# Engineering an antibody Fv against a putative quinol monooxygenase

The target was a putative quinol monooxygenase from Phenylobacterium sp.

Target sequence: MLIVTGSVTARPDTFEALREAALAHTRRSRAEPGCLKHSVHVDCEDPLTLFFYEEWADRAALDAHFAVPESLDYMKIARDLAASGSKIRILPIIPRD

Starting Fv, numbered sequentially along each chain: VH: QVQLVQSGAEVKKPGSSVKVSCKAFGGSYEFLVISWVRQAPGQGLEWMGRILLKYGATNYAQKFQGRVTLIADKSTNTAYMELSSLRSEDTAVYYCAGDNLDPDDDDNDIWGQGTMVTVSS VL: DIQMTQSPSSLSASVGDRVTITCRASQGIIIFVAWYQQKPEKAPKSLIYAANVLYSGVPSRFSGSGSGTDFTLTISSLQPEDFATYYCQQLFSSSATFGGGTKVEIK

The predicted pose of the binder on its target:
């Protein structure tokens, strides 16, 4: 299992457009094979920041997600509307038992 | 700093294909997009398509759908543009351009030097 | 594909002039417009994205404005190095398209 996180901070004049695009992206991504969780959240200390929390079954599912043209479309939209953001972090779950 | 270096000029006959390379230097990037833009002599810029280098997601201009194929080799950080069934009107300079989609990336201007493709009998 | 109609196709101006170039999209594209500068026999240079955000290193005399269908590139005080051809591009759809270009020439 892989955990994926990231954040994006909109400009005041782009927040609503970014939020709508992010929500559409999240809803579409939930239907993808191997998507266990995909959610987007407003940061309660910075209302222009959206935080993504995702869980993917394996690397193949995540790679397929990034190969979907609609994912590329969203990432371009987010890049253009953002004032700043964090790198997308891909965190493999290390077995303990 | 990413830099894009393209393959050299080519002279082709009508009906053949051309494959132009665009190699990214200066590191490995998770979300680097390579766009392909051409310019016929004395004409404007014409967008052909784009590819997400590591993952292979593509978008194509309608005009080139079915004739252009964008390919990525992430092991060499190289994008390829293949244009088939060449005609004289395909004579142009072909550019690749890079856009890093990571939110922390510098908003740098990244263009290859251009590749002249001449189609003549 | 979304069509971008750029005007004027050419203009003549003197150093120090204020220059305005427009693009009109065939449908609403929110703010997803980029602007480029190209000198003869050179690769294009990116100036502006998201209608009004300057790329790093672009002089502040360049500015962009607009939303929806009508977009403007402005050079507040034209410099000798600004004589070039300028292009707009829409990035709203997955099939990005360029405007026809505007050649800015010395008067």
């Amino acid at each position: 299992m892989l955990i994926v996180t990231g954040s994006v901070t909109a400009r005041p004049d782009t927040f609503e457009a970014l939020r709508e695009a992010a929500l559409a992206h999240t809803r579409r991504s939930r239907a993808e094979p191997g998507c266990l969780k995909h959610s987007v959240h407003v940061d309660c200390e910075d209302p222009l920041t959206l935080f993504f929390y995702e869980e993917w079954a394996d690397r193949a599912a995540l790679d397929a997600h990034f190969a979907v043209p609609e994912s590329l479309d969203y990432m371009k939209i987010a890049r253009d509307l953002a004032a700043s953001g964090s790198k997308i972090r891909i965190l493999p779950i290390i077995p303990r038992d | 700093q990413v830099q894009l270096v393209q393959s050299g000029a080519e002279v082709k006959k009508p009906g053949s294909s051309v494959k132009v390379s665009c190699k990214a230097f200066g590191g490995s990037y998770e979300f680097l997009v390579i766009s392909w833009v051409r310019q016929a002599p004395g004409q404007g810029l014409e967008w052909m398509g784009r590819i997400l280098l590591k993952y292979g997601a593509t978008n194509y201009a309608q005009k080139f759908q079915g004739r252009v194929t964008l390919i990525a080799d992430k092991s060499t950080n190289t994008a390829y543009m293949e244009l088939s069934s060449l005609r004289s009107e395909d004579t142009a300079v072909y550019y690749c351009a890079g856009d890093n989609l990571d939110p922390d990336d510098d908003d740098n201007d990244i263009w290859g030097q251009g590749t002249m493709v001449t189609v003549s009998s | 594909d979304i069509q971008m109609t750029q005007s004027p196709s050419s203009l003549s101006a003197s150093v120090g002039d204020r220059v305005t170039i427009t693009c009109r999209a065939s449908q609403g594209i929110i703010i997803f417009v980029a602007w480029y500068q190209q000198k003869p026999e050179k690769a294009p240079k990116s100036l502006i994205y998201a209608a009004n955000v300057l790329y790093s290193g672009v002089p502040s005399r360049f500015s962009g404005s607009g939303s929806g269908t009508d977009f403007t590139l402005t050079i507040s005080s034209l410099q000798p190095e600004d004589f070039a051809t300028y292009y707009c591009q829409q990035l709203f759809s997955s099939s990005a398209t360029f405007g026809g270009g505007t050649k800015v020439e010395i008067k």

All structures, and all gains, losses and ties in binding, were computed rather than measured.

## H:F31Y/H:D105L

The swaps H:F31Y/H:D105L were predicted to impair binding severely. (H: and L: mark the antibody's heavy and light chains; unprefixed residues belong to the target.) In CDR-H1, H:Phe31 had nestled against Phe66, Met75 and Ile88, a nonpolar patch that may accommodate a hydroxyl poorly. H:Asp105 in CDR-H3 had no lasting target contact. The variant could not be placed reliably on the target, and the starting Fv remained the parent sequence.

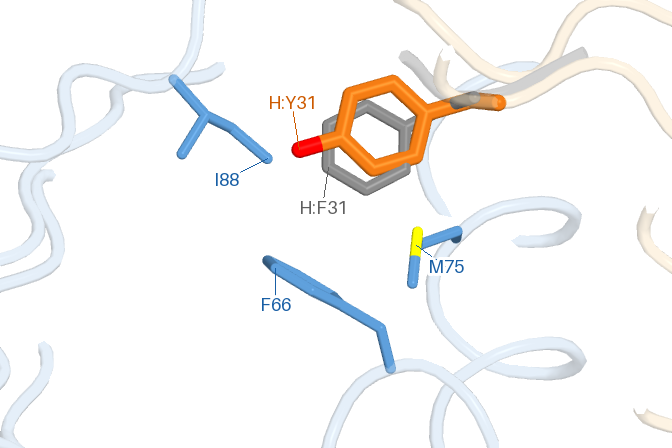
H:F31Y beside Phe66, Met75 and Ile88, with the old side chain gray, the new one orange and target residues blue. Here and below, any dashes link polar atoms that lie close in one sampled model; the text counts only contacts that most of the models share.

## L:I31W/L:A50Q

The computed effect of L:I31W/L:A50Q was strongly unfavorable. L:Ile31 in CDR-L1 had rested on Leu81, and L:Ala50 in CDR-L2 on Asp80. Both swaps added bulk, perhaps crowding this helix, although no dependable pose emerged to confirm it. Neither was kept.

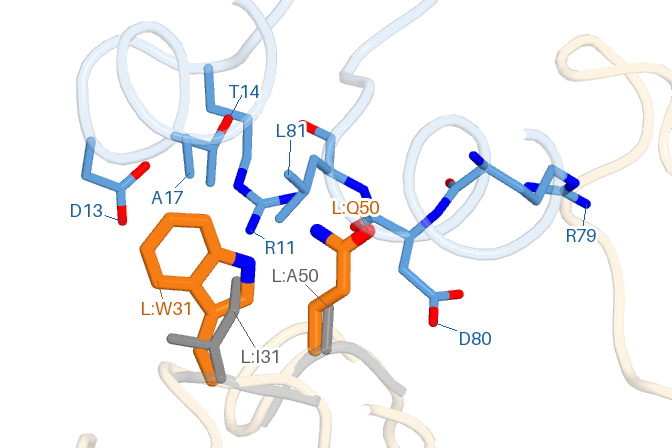
L:I31W/L:A50Q laid onto the parent's pose, near Thr14, Asp80 and Leu81.

## H:F31G/L:L91K

With H:F31G/L:L91K, the modelled binder fell far short of the parent sequence. Glycine removed the ring that had covered Phe66, Met75 and Ile88, while lysine put a charge where L:Leu91 in CDR-L3 had grazed Lys76 and Asp80. Lost packing was a plausible cause, but the pose was uncertain and the two effects could not be separated. Both swaps were dropped.

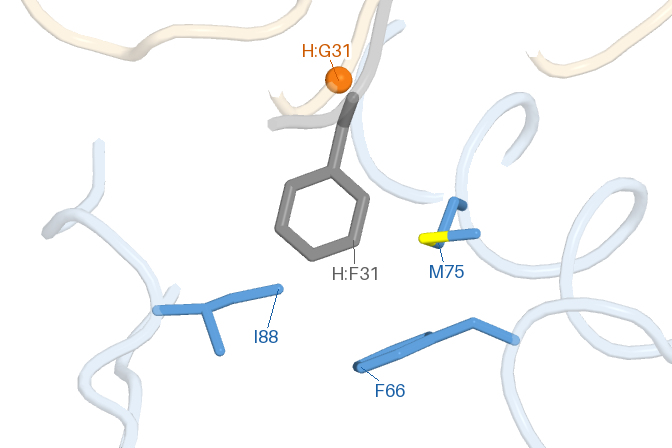
H:F31G laid onto the parent's pose, beside Phe66, Met75 and Ile88.

## H:V33L

H:V33L was predicted to enhance affinity greatly. Valine at this CDR-H1 position had scarcely reached Leu72, whereas leucine, one carbon longer, packed against it, probably filling a hydrophobic gap. CDR-H3 also gained hydrogen bonds, from H:Asp102 to the Ile88 backbone, between the H:Pro103 and Gly85 backbones, and from the H:Asp106 backbone to Arg79. This variant became the parent sequence.

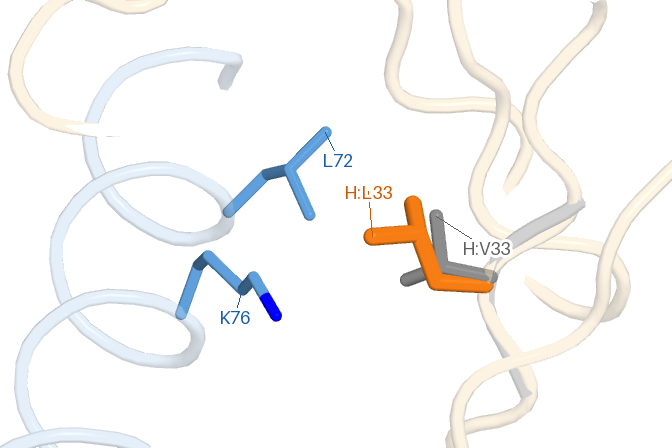
H:V33L with Leu72 and Lys76.

## H:L101D

For predicted binding, H:L101D was highly detrimental. H:Leu101 in CDR-H3 had lain against Met75, Lys76 and Arg79, whose long side chains offer nonpolar surface even where their tips are charged. A short carboxylate presumably could not replace that packing, despite the positive charges nearby. No convincing pose was found, and leucine stayed.

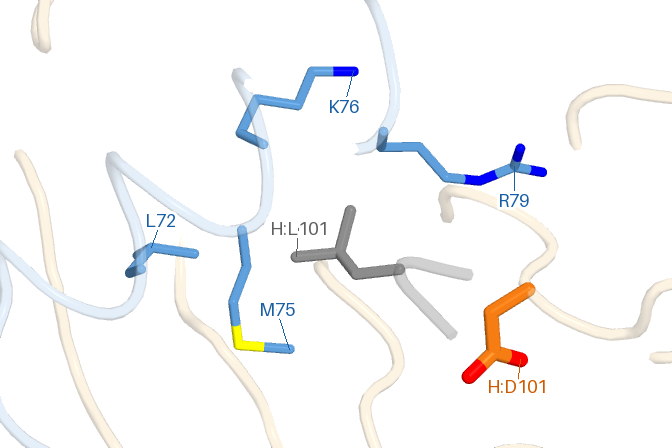
H:L101D laid onto the parent's pose, among Leu72, Met75, Lys76 and Arg79.

## H:R50F/H:D99P

With H:R50F/H:D99P, the Fv was expected to bind far less tightly. H:Arg50 in CDR-H2 had leaned on Leu72 and formed a salt bridge with Asp73, while H:Asp99 in CDR-H3 had paired with Lys76. Neither replacement could form a salt bridge, and proline may also have distorted the loop. The pose was unresolved, and the pair was set aside.

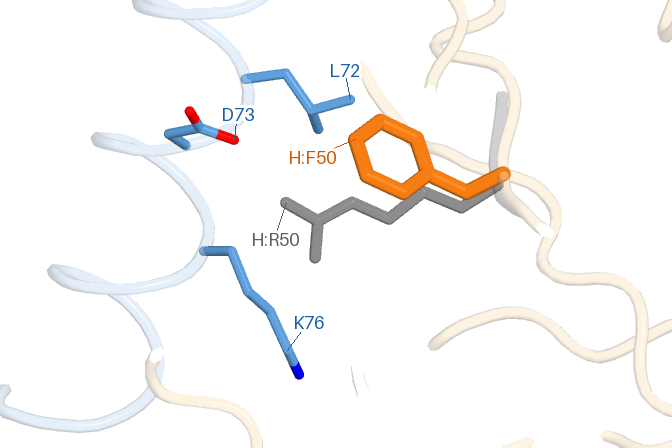
H:R50F laid onto the parent's pose, near Leu72, Asp73 and Lys76.

## H:P103L/H:D109E

H:P103L/H:D109E, both in CDR-H3, gave a predicted improvement. H:Leu103 kept proline's contacts with Val8 and Gly85, including the backbone hydrogen bond, and exchanged Ile88 for Arg79 and Ala82. Arg79 also gained a salt bridge with H:Asp99 and switched its backbone partner from H:Asp106 to H:Asp107. Position H:109 made no persistent contact before or after, so leucine seemed the likelier contributor, though it was not tested alone. Both swaps entered the parent sequence.

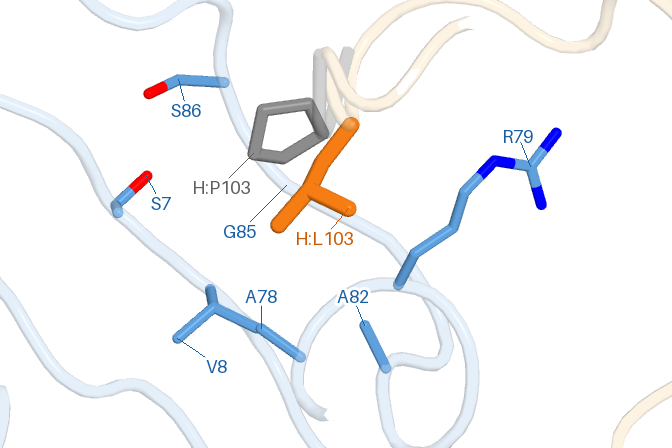
H:P103L with Val8, Arg79, Ala82 and Gly85.

## H:D99T

The computed effect of H:D99T was essentially null. Threonine surrendered the salt bridges to Lys76 and Arg79, and the H:Asp107 hydrogen bond disappeared. New contacts may have compensated: H:Thr99 packed against Arg79, H:Leu33 reached Lys76, and H:Leu103 bonded backbone to backbone with Ser86. A charge at H:99 thus appeared dispensable, but the parent sequence was unchanged.

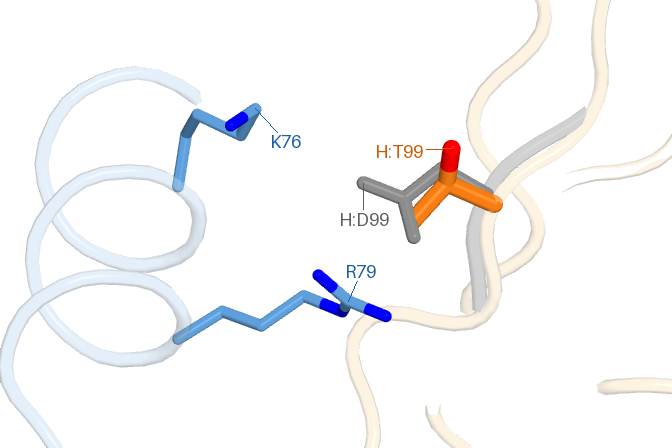
H:D99T with Lys76 and Arg79.

## H:Y55R/L:S94T

With H:Y55R/L:S94T, the modelled binder greatly underperformed the parent sequence. H:Tyr55 in CDR-H2 had hydrogen-bonded to Arg59 and covered Asp63 and Phe66. Arginine retained Phe66 and paired with Asp63, while L:Thr94 in CDR-L3 gained a hydrogen bond to Asp73. However, the Arg59 bond vanished, H:Leu33 and H:Ala57 lost Leu72, and H:Arg50 approached the like-charged Lys76. These costs apparently outweighed the new polar contacts, and neither swap was retained.

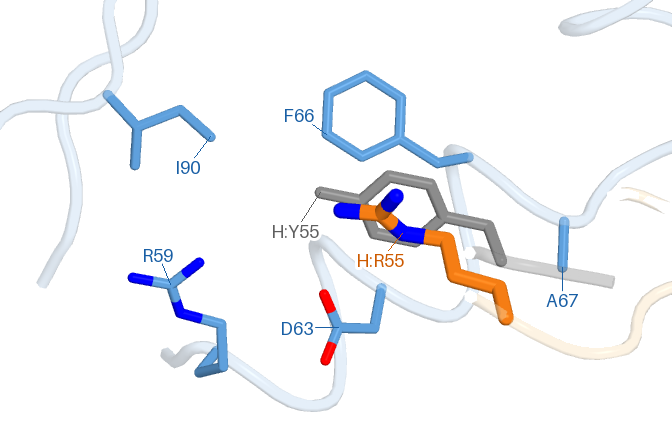
H:Y55R with Arg59, Asp63 and Phe66.

## H:L101E/L:F32N

H:L101E/L:F32N was predicted to reduce affinity sharply. The Fv adopted a different pose, in which H:Glu101 only brushed Asp73, abandoning Met75, Lys76 and Arg79. In CDR-L1, L:Phe32 had spanned Ile77, Asp80 and Leu81, but asparagine found no stable partner. The result echoed H:L101D, suggesting that H:101 needed nonpolar character, although both swaps may have contributed. They were discarded.

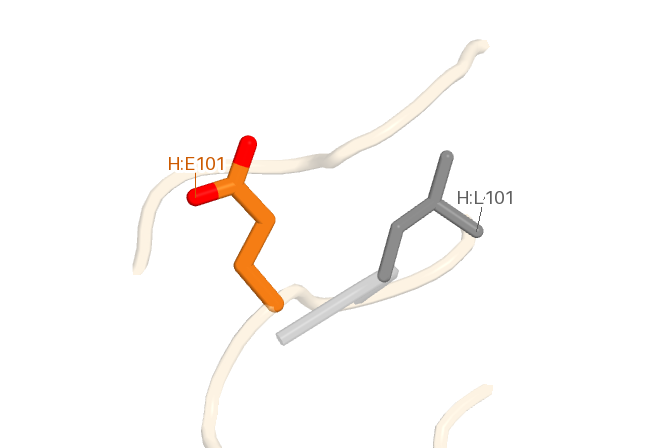
H:L101E, with the parent binder laid onto the variant's pose and no target residue near enough to draw.

## H:D107E/L:Y49D

For modelled binding, H:D107E/L:Y49D was very damaging. The framework residue L:Tyr49 had rested against Asp80, and aspartate now set one negative charge beside another. H:Glu107 in CDR-H3 preserved the backbone hydrogen bond to Arg79, making repulsion at L:49 the more plausible explanation. New heavy-chain contacts with Asp73, Lys76 and Ala78 did not rescue the variant, which was dropped.

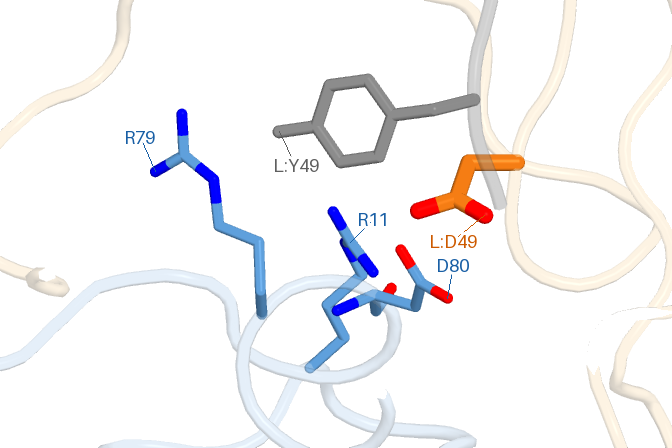
L:Y49D with Arg11, Arg79 and Asp80.

## H:N100E/L:F32R

With H:N100E/L:F32R, the Fv was expected to bind about as tightly as before. L:Arg32 maintained phenylalanine's packing against Ile77, Asp80 and Leu81 and added a salt bridge to Asp80. Meanwhile, Arg79 lost its hydrogen bonds to the CDR-H3 backbone at H:100 and H:107, and L:Tyr49 left Asp80. Gains and losses seemingly cancelled, and the parent sequence stood.

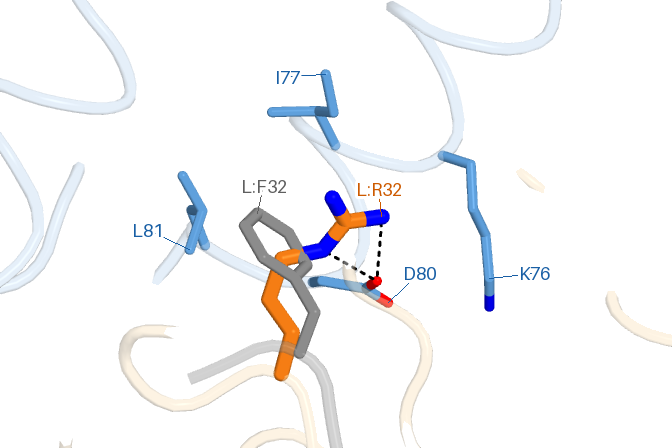
L:F32R with Ile77, Asp80 and Leu81.

## H:Y55M/L:S94K

H:Y55M/L:S94K brought a large predicted impairment. Methionine still touched Phe66 but lacked tyrosine's hydrogen bond to Arg59 and its contact with Asp63. L:Lys94, like serine, merely skimmed Asp73. CDR-H3 also lost hydrogen bonds to Ile88 and Arg79. Tyrosine's combination of ring and hydroxyl therefore looked valuable, although it was never replaced alone. Neither swap was adopted.

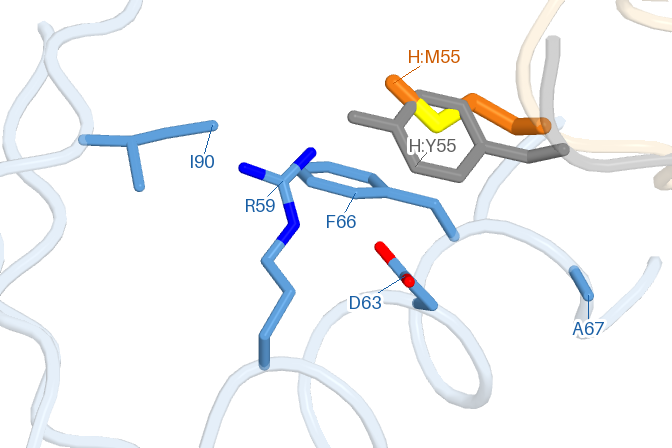
H:Y55M with Arg59, Asp63 and Phe66.

## H:D99E/H:D107P

The computed effect of H:D99E/H:D107P was favorable. H:Glu99 kept the Lys76 salt bridge and packed against Arg79 instead of pairing with it, although it neared the like-charged Asp80. H:Pro107 also lay against Arg79, replacing a backbone hydrogen bond. New backbone bonds linked H:Asp102 to Arg79 and H:Leu103 to Ser86. Proline may have steadied CDR-H3 in a better-fitting shape, but credit belonged to the pair, which joined the parent sequence.

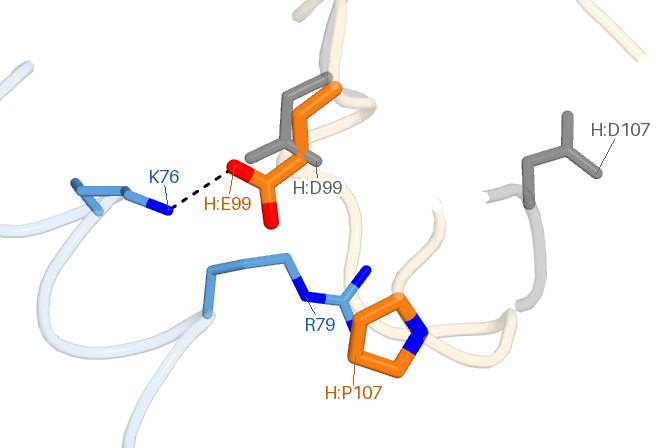
H:D99E/H:D107P with Lys76 and Arg79.

## L:F32V

With L:F32V, the modelled binder roughly matched the parent sequence. The smaller valine held Ile77 and Asp80 but lost Leu81, and L:Tyr49 slipped off Asp80. In possible compensation, L:Ile31 met Thr14 and the L:Ala50 backbone bonded to Arg11. An aromatic ring seemed unnecessary here, but with nothing gained, phenylalanine stayed.

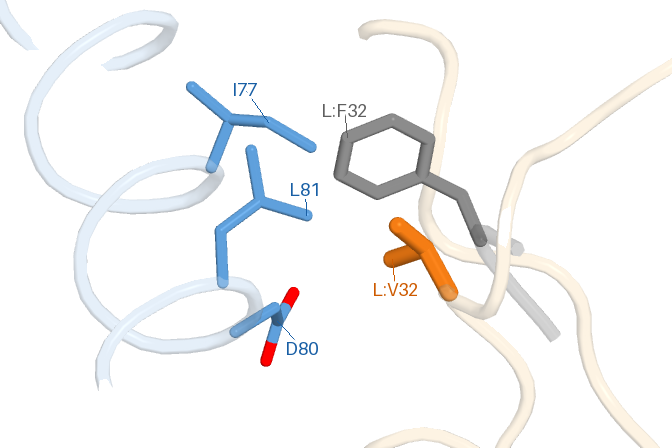
L:F32V with Ile77, Asp80 and Leu81.

## H:F31Y/H:L52Y

H:F31Y/H:L52Y was predicted to lower affinity greatly. H:Tyr31 hydrogen-bonded to the Ile88 backbone but forfeited the packing against Phe66, Met75 and Ile88. In CDR-H2, H:Tyr52 reached Met75, whereas leucine had only grazed Phe66. H:Asp102 gained a salt bridge to Lys87, but H:Glu30 lost its bridge to Arg59. The new contacts were apparently a poor trade for phenylalanine's hydrophobic fit, and the variant was rejected.

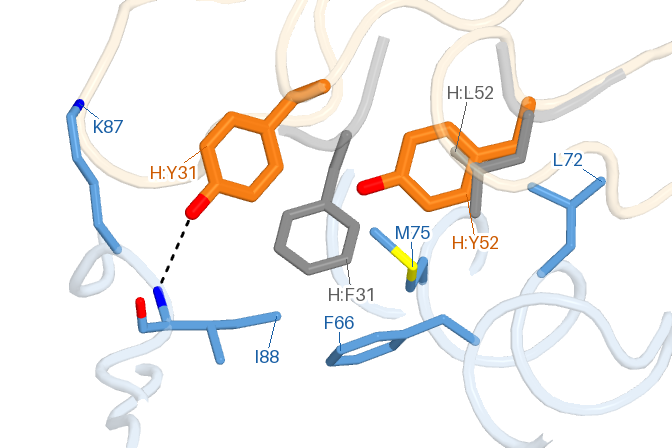
H:F31Y/H:L52Y with Phe66, Met75 and Ile88.

## H:V33L/H:D99E/H:P103L/H:D107P/H:D109E

The best design carried these five swaps. It was predicted to bind far better than the starting Fv, and its interface was modelled with confidence.

Final sequence: VH: QVQLVQSGAEVKKPGSSVKVSCKAFGGSYEFLLISWVRQAPGQGLEWMGRILLKYGATNYAQKFQGRVTLIADKSTNTAYMELSSLRSEDTAVYYCAGENLDLDDDPNEIWGQGTMVTVSS VL: DIQMTQSPSSLSASVGDRVTITCRASQGIIIFVAWYQQKPEKAPKSLIYAANVLYSGVPSRFSGSGSGTDFTLTISSLQPEDFATYYCQQLFSSSATFGGGTKVEIK

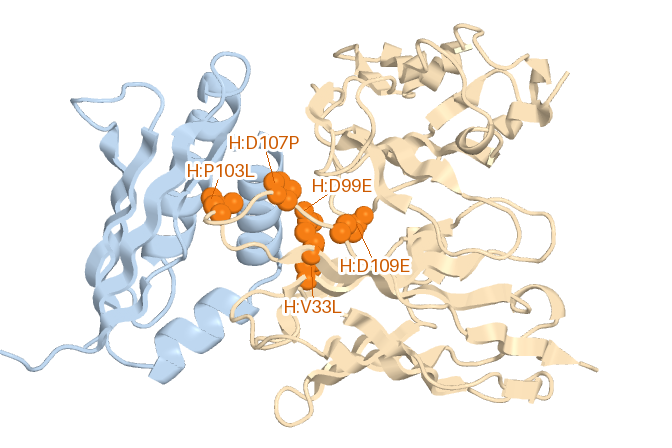
The final complex, with the target pale blue, the binder pale orange and side chains that differ from the start as orange spheres.

## What this target wants from a binder

The predictions favored hydrophobic packing along the target's helices: phenylalanine at H:31 against Phe66 and Met75, leucine at H:33 against Leu72, and leucine at H:101 against Met75, Lys76 and Arg79. Single swaps supported the two leucines, whereas the evidence for H:31 came from pairs.

Paired swaps also favored leucine at H:103 near Val8 and Ala82, glutamate at H:99 with proline at H:107 around Arg79, and retaining H:Tyr55 by Arg59, H:Arg50 by Asp73 and L:Tyr49 by Asp80. There was latitude at H:99, where threonine matched aspartate, and at L:32, where arginine or valine could maintain packing.

The predictions argued against acidic residues at H:101 or L:49, glycine or tyrosine at H:31, and enlarging L:31 and L:50 together. An added salt bridge or hydrogen bond did not ensure better predicted binding, especially when central hydrophobic contacts were lost.